Designing an antibody Fv against a DUF1232 domain-containing protein

Target, a DUF1232 domain-containing protein from Gammaproteobacteria: MNEQEAKEKLESSSRKVTDKDIQHVLDKEQIIEEKVQKSGTLRKYFNVVKSMYGLVKAYWKGEYREIPWFTIAAIVTALLYVFNPLDVLPDVIPFLGLTDDALILAVCLKLVQQDLDDYEAWRAENDSPGSEHPDTNIE

Starting Fv, with heavy (HC) and light (LC) chains each numbered sequentially: VH: QVQLQESGPGLVKPSETLSLTCTVSGGSESPYVYTWIRQPPGKGLEWIGYINISGKSDYNPSLKSRVTISVDTSKSQFSLKLSSVTAADTAVYYCATIGEGEFFTYYYTDVWGHGTTVTVSS VL: DIQMTQSPSSVSASVGDRVTITCRASQGIDDYLAWYQQKPGKAPKLLIYAASTLQSGVPSRFSGSGSGTDFTLTISSLQPEDFATYYCQQLLDLPFTFGQGTKVEIK

Co-folded model of the target and the binder:
Amino acid sequence: MNEQEAKEKLESSSRKVTDKDIQHVLDKEQIIEEKVQKSGTLRKYFNVVKSMYGLVKAYWKGEYREIPWFTIAAIVTALLYVFNPLDVLPDVIPFLGLTDDALILAVCLKLVQQDLDDYEAWRAENDSPGSEHPDTNIE
Amino acid sequence: QVQLQESGPGLVKPSETLSLTCTVSGGSESPYVYTWIRQPPGKGLEWIGYINISGKSDYNPSLKSRVTISVDTSKSQFSLKLSSVTAADTAVYYCATIGEGEFFTYYYTDVWGHGTTVTVSS
Amino acid sequence: DIQMTQSPSSVSASVGDRVTITCRASQGIDDYLAWYQQKPGKAPKLLIYAASTLQSGVPSRFSGSGSGTDFTLTISSLQPEDFATYYCQQLLDLPFTFGQGTKVEIK
Repeated sequence: MNEQEAKEKLESSSRKVTDKDIQHVLDKEQIIEEKVQKSGTLRKYFNVVKSMYGLVKAYWKGEYREIPWFTIAAIVTALLYVFNPLDVLPDVIPFLGLTDDALILAVCLKLVQQDLDDYEAWRAENDSPGSEHPDTNIE
Repeated sequence: QVQLQESGPGLVKPSETLSLTCTVSGGSESPYVYTWIRQPPGKGLEWIGYINISGKSDYNPSLKSRVTISVDTSKSQFSLKLSSVTAADTAVYYCATIGEGEFFTYYYTDVWGHGTTVTVSS
Repeated sequence: DIQMTQSPSSVSASVGDRVTITCRASQGIDDYLAWYQQKPGKAPKLLIYAASTLQSGVPSRFSGSGSGTDFTLTISSLQPEDFATYYCQQLLDLPFTFGQGTKVEIK
């Protein structure tokens, strides 16, 4: 799978992401982060993956909503692909079963880099030690 | 829903190659992932390996040096080859599909073939 | 490899009994577990996936529970057609290993 094929697959799968997919990827954070950290080819993305989770969590809790839905959907799709032991996405993407998890993460990062940088700047200003706390509960 | 049928020789001589074909028919959509599973007489199920429709495969480490799974999408078939067989390879061999539940991360073995008995004997 | 251990190896029970079969993983598999029923001379049939999700067409007397390493298949009221061997399978990591099976016999 080349970069253009990976981009097209990521974009098409992202259009099918739902709120349940977001909840699922958040529920599986520990397993996915462990896979990335222990992988020889993926561990260079570990800090990026943690930043992606930070963004998705902030979005899910309503703390950071000034972000395109595509960005959330692309991140969720890439993380679920990396987790997948068969390297197979849903039925609508029959050819993404290639083994290049690093390519999917790299393509995702190229698509969402600016939004991720904006989130990190926002976090640095709002996540100062002791500055946030009881008002972050989301119902 | 798809239907699967195994075919191939029921008797294989020691040291030779066991070769089976699974023919896929029916259903409105083709599965992405196919698998082989075997069951020795009176024993449990052993996962052999998988192949997806792009041709990517992986195998049980216990068999990896002797096994090849391949797919021919033009014939709606996938195959199993197991080389250097011994009596320990005598089993019922099943082909099956891997199905996917919610969140496209939950897998299960979905549609099974009827199974074909392969005996390794002189 | 993740090893799956079932218990008991066999159980004899009467129609109407509650039957419980357990499956234990050698390492955490979260809820990536499926249960199958196999009758003599037949291919296995999926009952439950994702530890607790009942497959379409499977009677509601079958239920699954558990997460992590310890899983349970329960038949709330055993029927004559439930005489079979039951297998668990983990589907978190390759190879997708099966338990050794539990034979359920009707008295």

All structures and binding outcomes here are computed predictions, not measurements.

Design 1. What does valine in place of HC Ile53 do? Result: It scores below the starting design, which remains the running best. Ile53, in CDR-H2, rests against target Pro94. The shorter valine may weaken that contact, but the model cannot place this variant reliably.

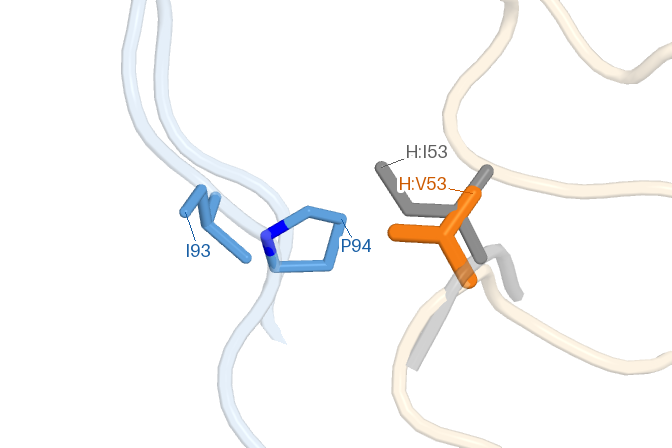
Valine in place of HC Ile53 near target Ile93 and Pro94, with the old side chain gray, the new one orange and target residues blue. Each close-up shows one of several predicted models, with close polar atoms joined by dashes; the discussion ignores those that don't recur across predictions.

Design 2. How about glutamine in place of HC Glu100, proline in place of HC Phe104, leucine in place of HC Tyr107 and tyrosine in place of LC Leu92? Result: These changes are predicted to improve binding greatly, making a new running best. The pose shifts. Tyr92 extends leucine's contact with target Phe83 to Lys28 and Ile31. Leu107 keeps target Pro85 and Leu86 but loses the hydrogen bond to Asn84, which Gln100 grazes. Pro104 gives up most of phenylalanine's packing, while HC Phe103 reaches target Ser13 and Val17. No single change can be credited.

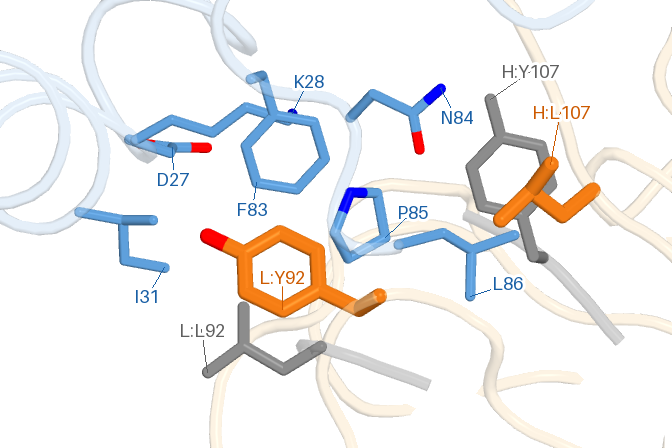
Leucine in place of HC Tyr107 and tyrosine in place of LC Leu92, with target Lys28, Ile31 and Phe83 through Leu86.

Design 3. What follows from glycine in place of LC Tyr32 and valine in place of LC Leu91? Result: The pair scores far below the running best. No dependable pose emerges. Tyr32 lies against target Lys28 and Phe83, whereas Leu91 only brushes Pro85, so losing the ring is the likelier cause.

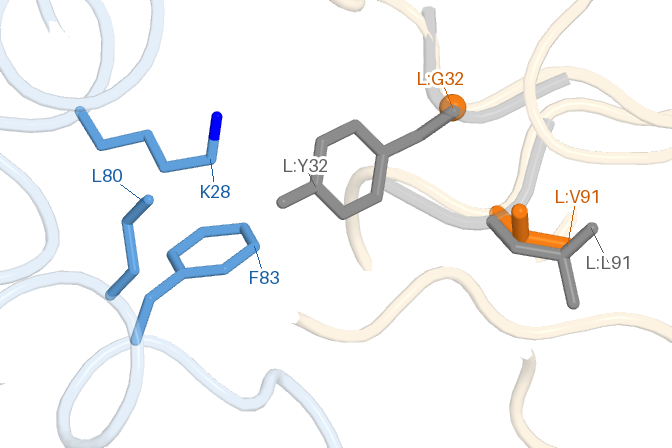
Glycine in place of LC Tyr32 and valine in place of LC Leu91, overlaid on the earlier pose near target Lys28 and Phe83.

Design 4. What about leucine in place of HC Tyr32, phenylalanine in place of HC Tyr50, and tyrosine in place of both HC Phe103 and LC Phe96? Result: The set is predicted to impair binding and is dropped. Tyr103 keeps target Ser13 and Leu80 but loses Val17, Thr77 and Tyr81, and Tyr96 loses target Pro85. Added hydroxyls may suit these largely nonpolar surfaces poorly. Phe50 still meets target Leu86, and HC position 32 stays peripheral.

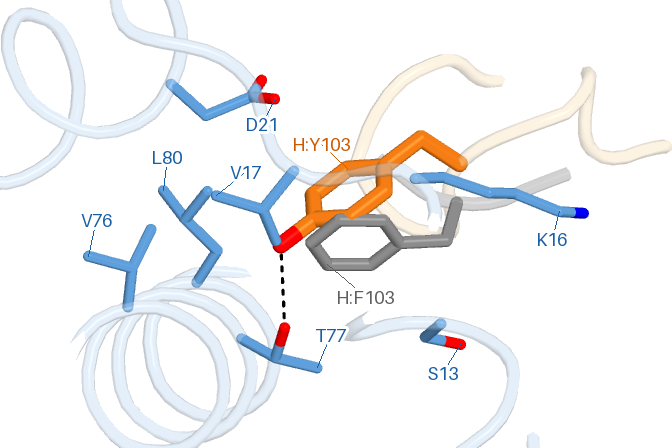
Tyrosine in place of HC Phe103, with target Ser13, Val17, Thr77 and Leu80.

Design 5. How do asparagine in place of HC Leu107 and valine in place of LC Tyr32 fare? Result: They score below the running best. In a shifted pose, Asn107 hydrogen-bonds to target Asn84 but loses Pro85, and Val32 lacks the ring's contacts with target Lys28 and Phe83. The lost packing probably outweighs the new bond.

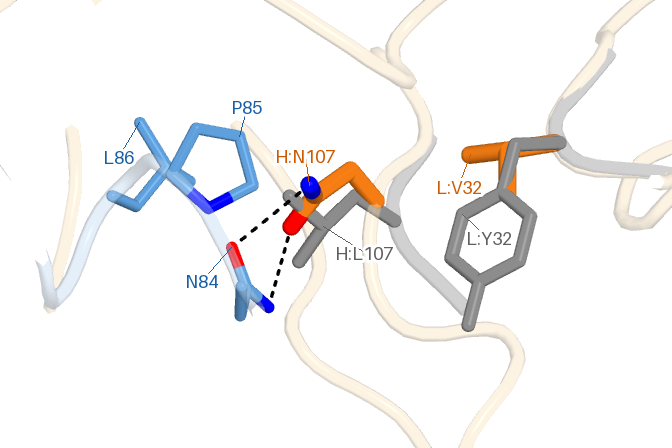
Asparagine in place of HC Leu107 and valine in place of LC Tyr32, with the old binder overlaid on the new pose near target Asn84 through Leu86.

Design 6. What comes of phenylalanine in place of both HC Tyr32 and LC Leu94, valine in place of HC Tyr50 and threonine in place of LC Tyr92? Result: Together they are predicted to impair binding severely. The pose is uncertain. Tyr50 covers target Leu86 and Tyr92 spans Lys28, Ile31 and Phe83, so shrinking these rings plausibly costs more than changing the other two residues, which only skim the target.

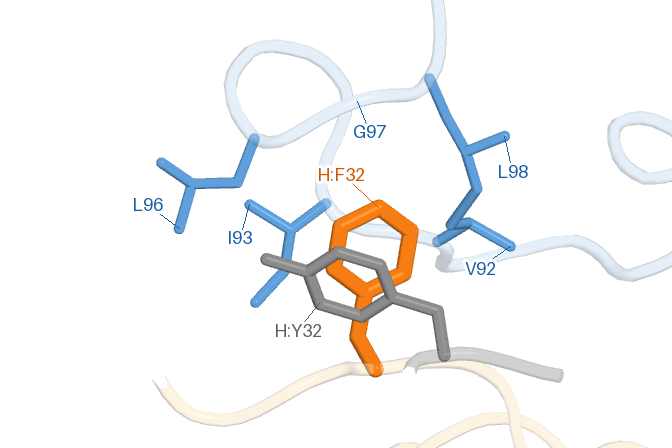
Phenylalanine in place of HC Tyr32, near target Val92, Ile93 and Leu96.

Design 7. What does serine in place of HC Gly101 do? Result: It scores above the running best and is carried forward. Glycine has no steady contact and serine merely grazes target Pro90, so contacts explain little. Serine may restrain the flexible CDR-H3 loop.

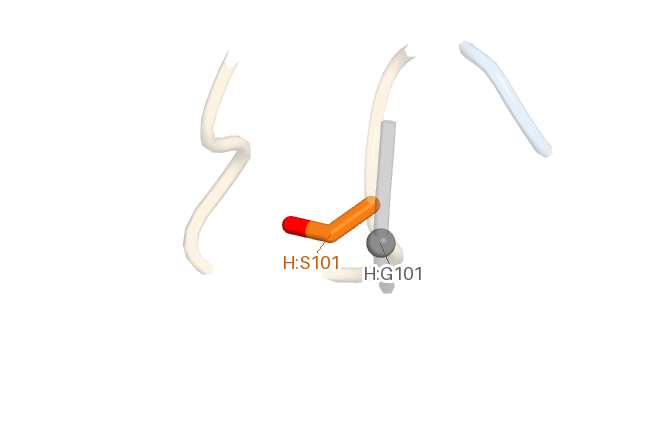
Serine in place of HC Gly101, with no target residue close enough to draw.

Design 8. And isoleucine in place of HC Ser101? Result: This is predicted to impair binding, so serine stays. Isoleucine finds no lasting contact, though HC Glu102 gains a salt bridge to target Lys9. A bulky, branched side chain may suit the loop less well.

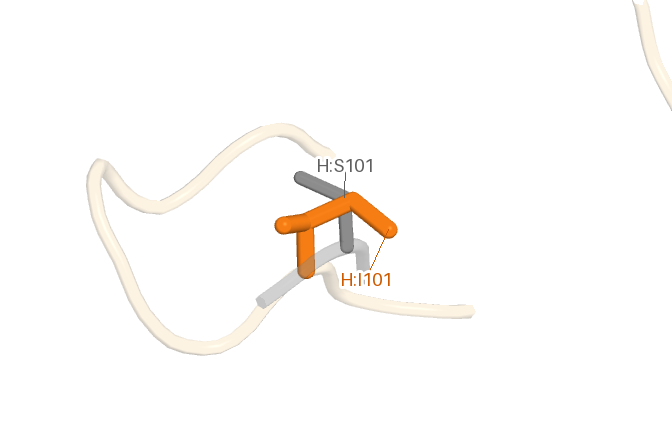
Isoleucine in place of HC Ser101, with no target residue near enough to show.

Design 9. What about phenylalanine in place of HC Tyr50, aspartate in place of HC Glu102, proline in place of HC Phe103 and serine in place of LC Asp31? Result: The combination scores below the running best. Asp102 trades an unfavorable approach to target Asp91 for bonds to Ser13 and Lys16, and Phe50 keeps Leu86. However, Pro103 loses target Ser13, Thr77, Leu80 and Tyr81, and Ser31 forfeits a salt bridge to target Lys20. These losses probably dominate.

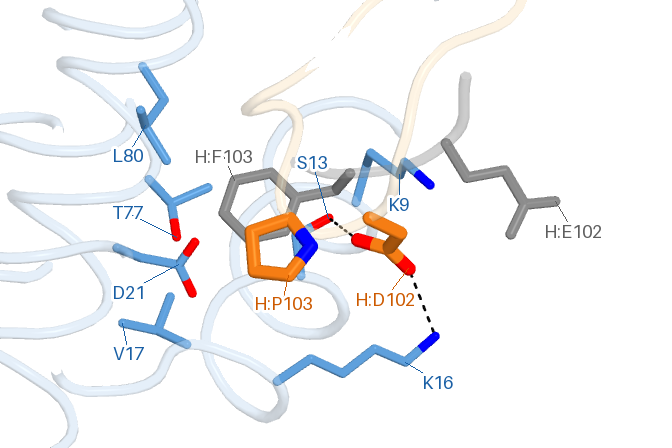
Proline in place of HC Phe103 and aspartate in place of HC Glu102, with target Ser13, Lys16, Val17, Thr77 and Leu80.

Design 10. How does leucine in place of HC Asn52 fare? Result: It scores about level with the running best and is not kept. Both residues touch target Val88, but only asparagine hydrogen-bonds to the Leu86 backbone, a bond that appears dispensable.

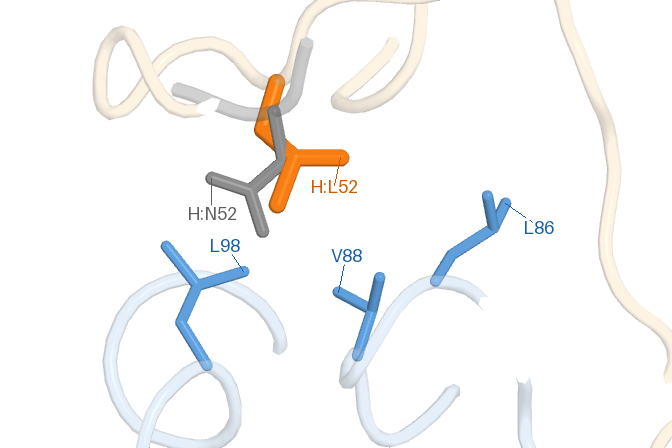
Leucine in place of HC Asn52, beside target Leu86 and Val88.

Design 11. What follows from valine in place of HC Ile53 and histidine in place of LC Tyr32? Result: The pair is predicted to improve binding and becomes the running best. His32 preserves the ring's packing on target Lys28 and Phe83 and adds a hydrogen bond to Lys28. It is the likelier contributor, since neither residue at HC position 53 holds a contact in this pose, unlike isoleucine at the start.

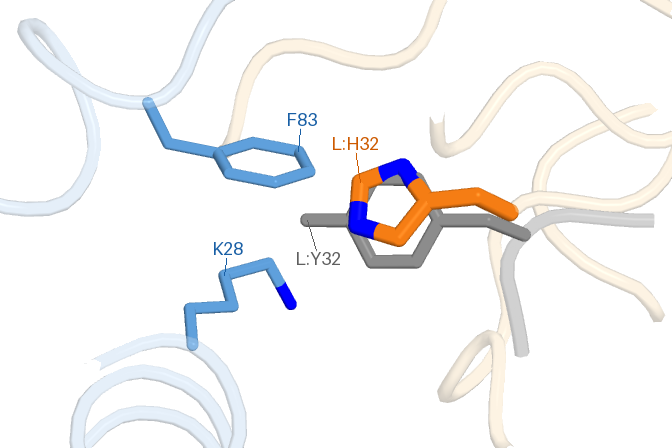
Histidine in place of LC Tyr32, with target Lys28 and Phe83.

Design 12. What does leucine in place of LC Asp93 do? Result: Predicted binding is essentially unchanged, and aspartate stays. Either side chain leans on target Ile31, so extra hydrophobicity seems to add little here.

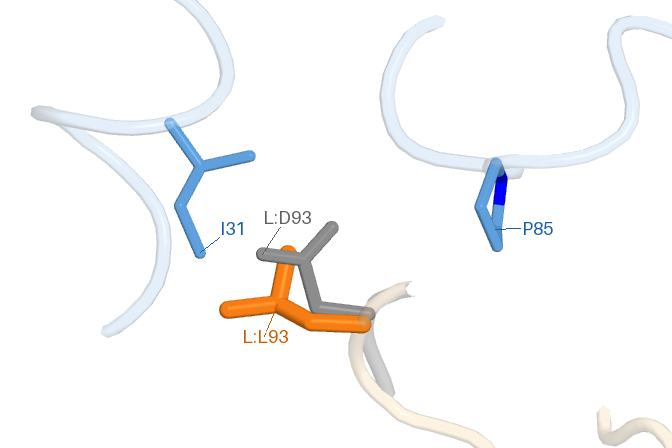
Leucine in place of LC Asp93, near target Ile31 and Pro85.

Design 13. How about threonine in place of LC Asp31 and valine in place of LC Asp93? Result: This design scores below the running best. Neutral Thr31 loses the salt bridge to target Lys20, and Val93 scarcely reaches target Ile31. Either loss could be responsible.

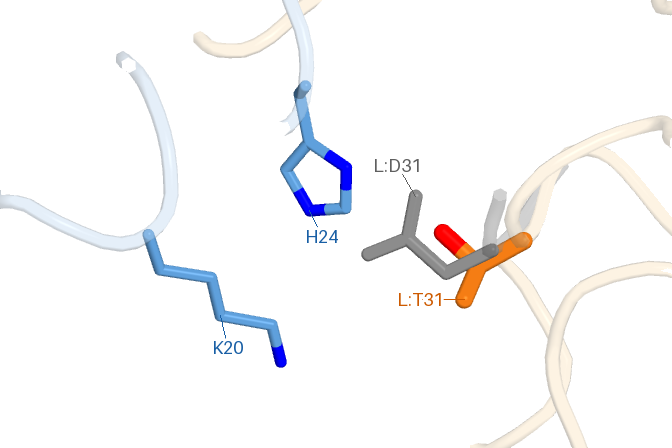
Threonine in place of LC Asp31, near target Lys20 and His24.

Design 14. What comes of glutamate in place of HC Gln100, tyrosine in place of HC Leu107, serine in place of LC Asp30 and leucine in place of LC Tyr92? Result: It scores far below the running best. No trustworthy pose is found. Three changes reverse parts of design 2, putting at risk Gln100's hydrogen bond to target Asn84, Leu107's fit against Pro85 and Leu86, and Tyr92's packing on Lys28 and Phe83.

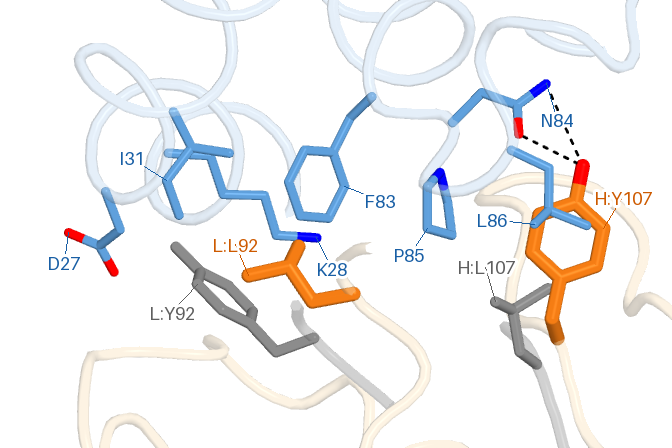
Leucine in place of LC Tyr92 and tyrosine in place of HC Leu107, with target Lys28, Ile31 and Phe83 through Leu86.

Design 15. What about just glutamate in place of HC Gln100 and serine in place of LC Asp30? Result: These are predicted to impair binding, though less than design 14. Glu100 loses the hydrogen bond to target Asn84. Ser30 escapes repulsion from target Asp27 but loses packing on His24 and trades the Lys28 salt bridge for a hydrogen bond. The milder drop suggests that HC Leu107, LC Tyr92 or both also matter.

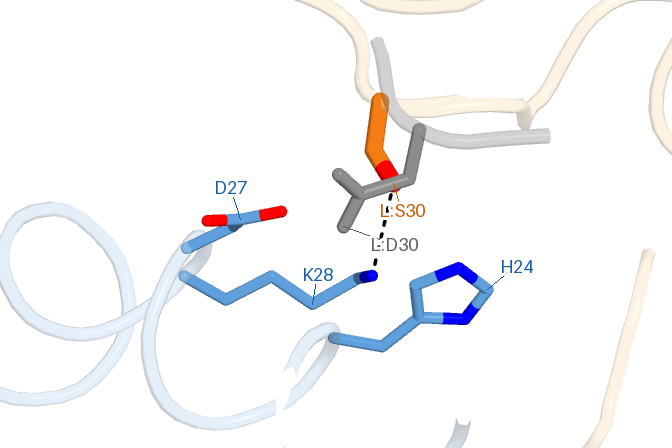
Serine in place of LC Asp30, with target His24, Asp27 and Lys28.

Design 16. How do alanine in place of HC Pro104 and glutamate in place of LC Asp31 fare? Result: They score far below the running best. Proline only brushes target Asp21, whereas Ala104 meets Tyr81 and hydrogen-bonds to Asn84 through its backbone. Yet HC Phe103 loses target Tyr81, and Glu31 loses the Lys20 salt bridge despite keeping its charge. Proline's rigidity and aspartate's shorter reach may both count.

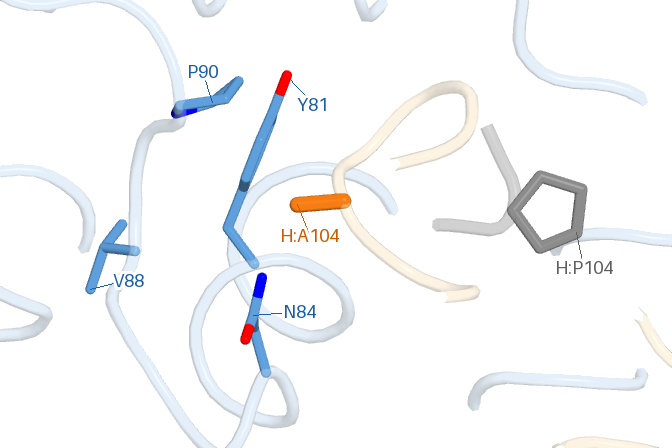
Alanine in place of HC Pro104, with the old binder overlaid on the new pose near target Tyr81 and Asn84.

The overall best is design 11, which includes the changes from designs 2 and 7 and scores far above the start, with a confidently modelled interface: VH: QVQLQESGPGLVKPSETLSLTCTVSGGSESPYVYTWIRQPPGKGLEWIGYINVSGKSDYNPSLKSRVTISVDTSKSQFSLKLSSVTAADTAVYYCATIGQSEFPTYLYTDVWGHGTTVTVSS VL: DIQMTQSPSSVSASVGDRVTITCRASQGIDDHLAWYQQKPGKAPKLLIYAASTLQSGVPSRFSGSGSGTDFTLTISSLQPEDFATYYCQQLYDLPFTFGQGTKVEIK

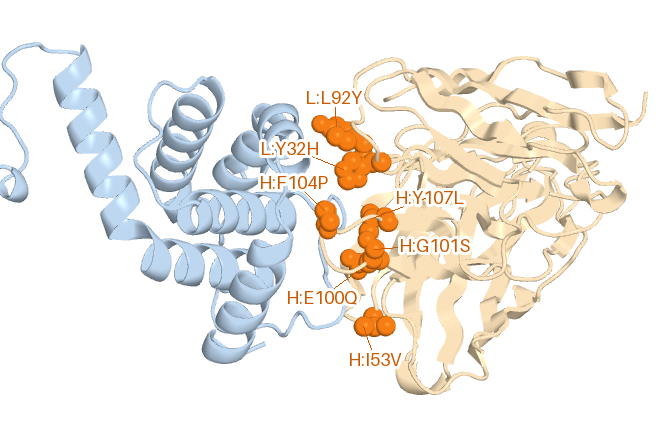
The final complex, with the target pale blue, the binder pale orange and side chains that differ from the start as orange spheres.

What does this target want from a binder? The predictions favor nonpolar cover for target Pro85 and Leu86, supplied by HC Leu107 and LC Phe96, with HC Val33, Tyr50 and Ile98 also around Leu86. They favor phenylalanine at HC position 103 against the target helices bearing Val17, Leu80 and Tyr81, and rings at LC positions 32 and 92, best seen as histidine and tyrosine, against target Lys28 and Phe83.

Among polar contacts, the favored design pairs LC Asp30 with target Lys28, LC Asp31 with target Lys20, HC Lys56 with target Asp87, and HC Gln100 with target Asn84. HC Ser101 and Pro104 may help by shaping CDR-H3, while HC position 52 and LC position 93 tolerate leucine.

The predictions argue against shrinking the contacting rings, adding hydroxyls to the phenylalanines, replacing LC Asp31, putting isoleucine at HC position 101 or trading packing for a hydrogen bond. Most of these cautions rest on changes made together, so their individual weights remain uncertain.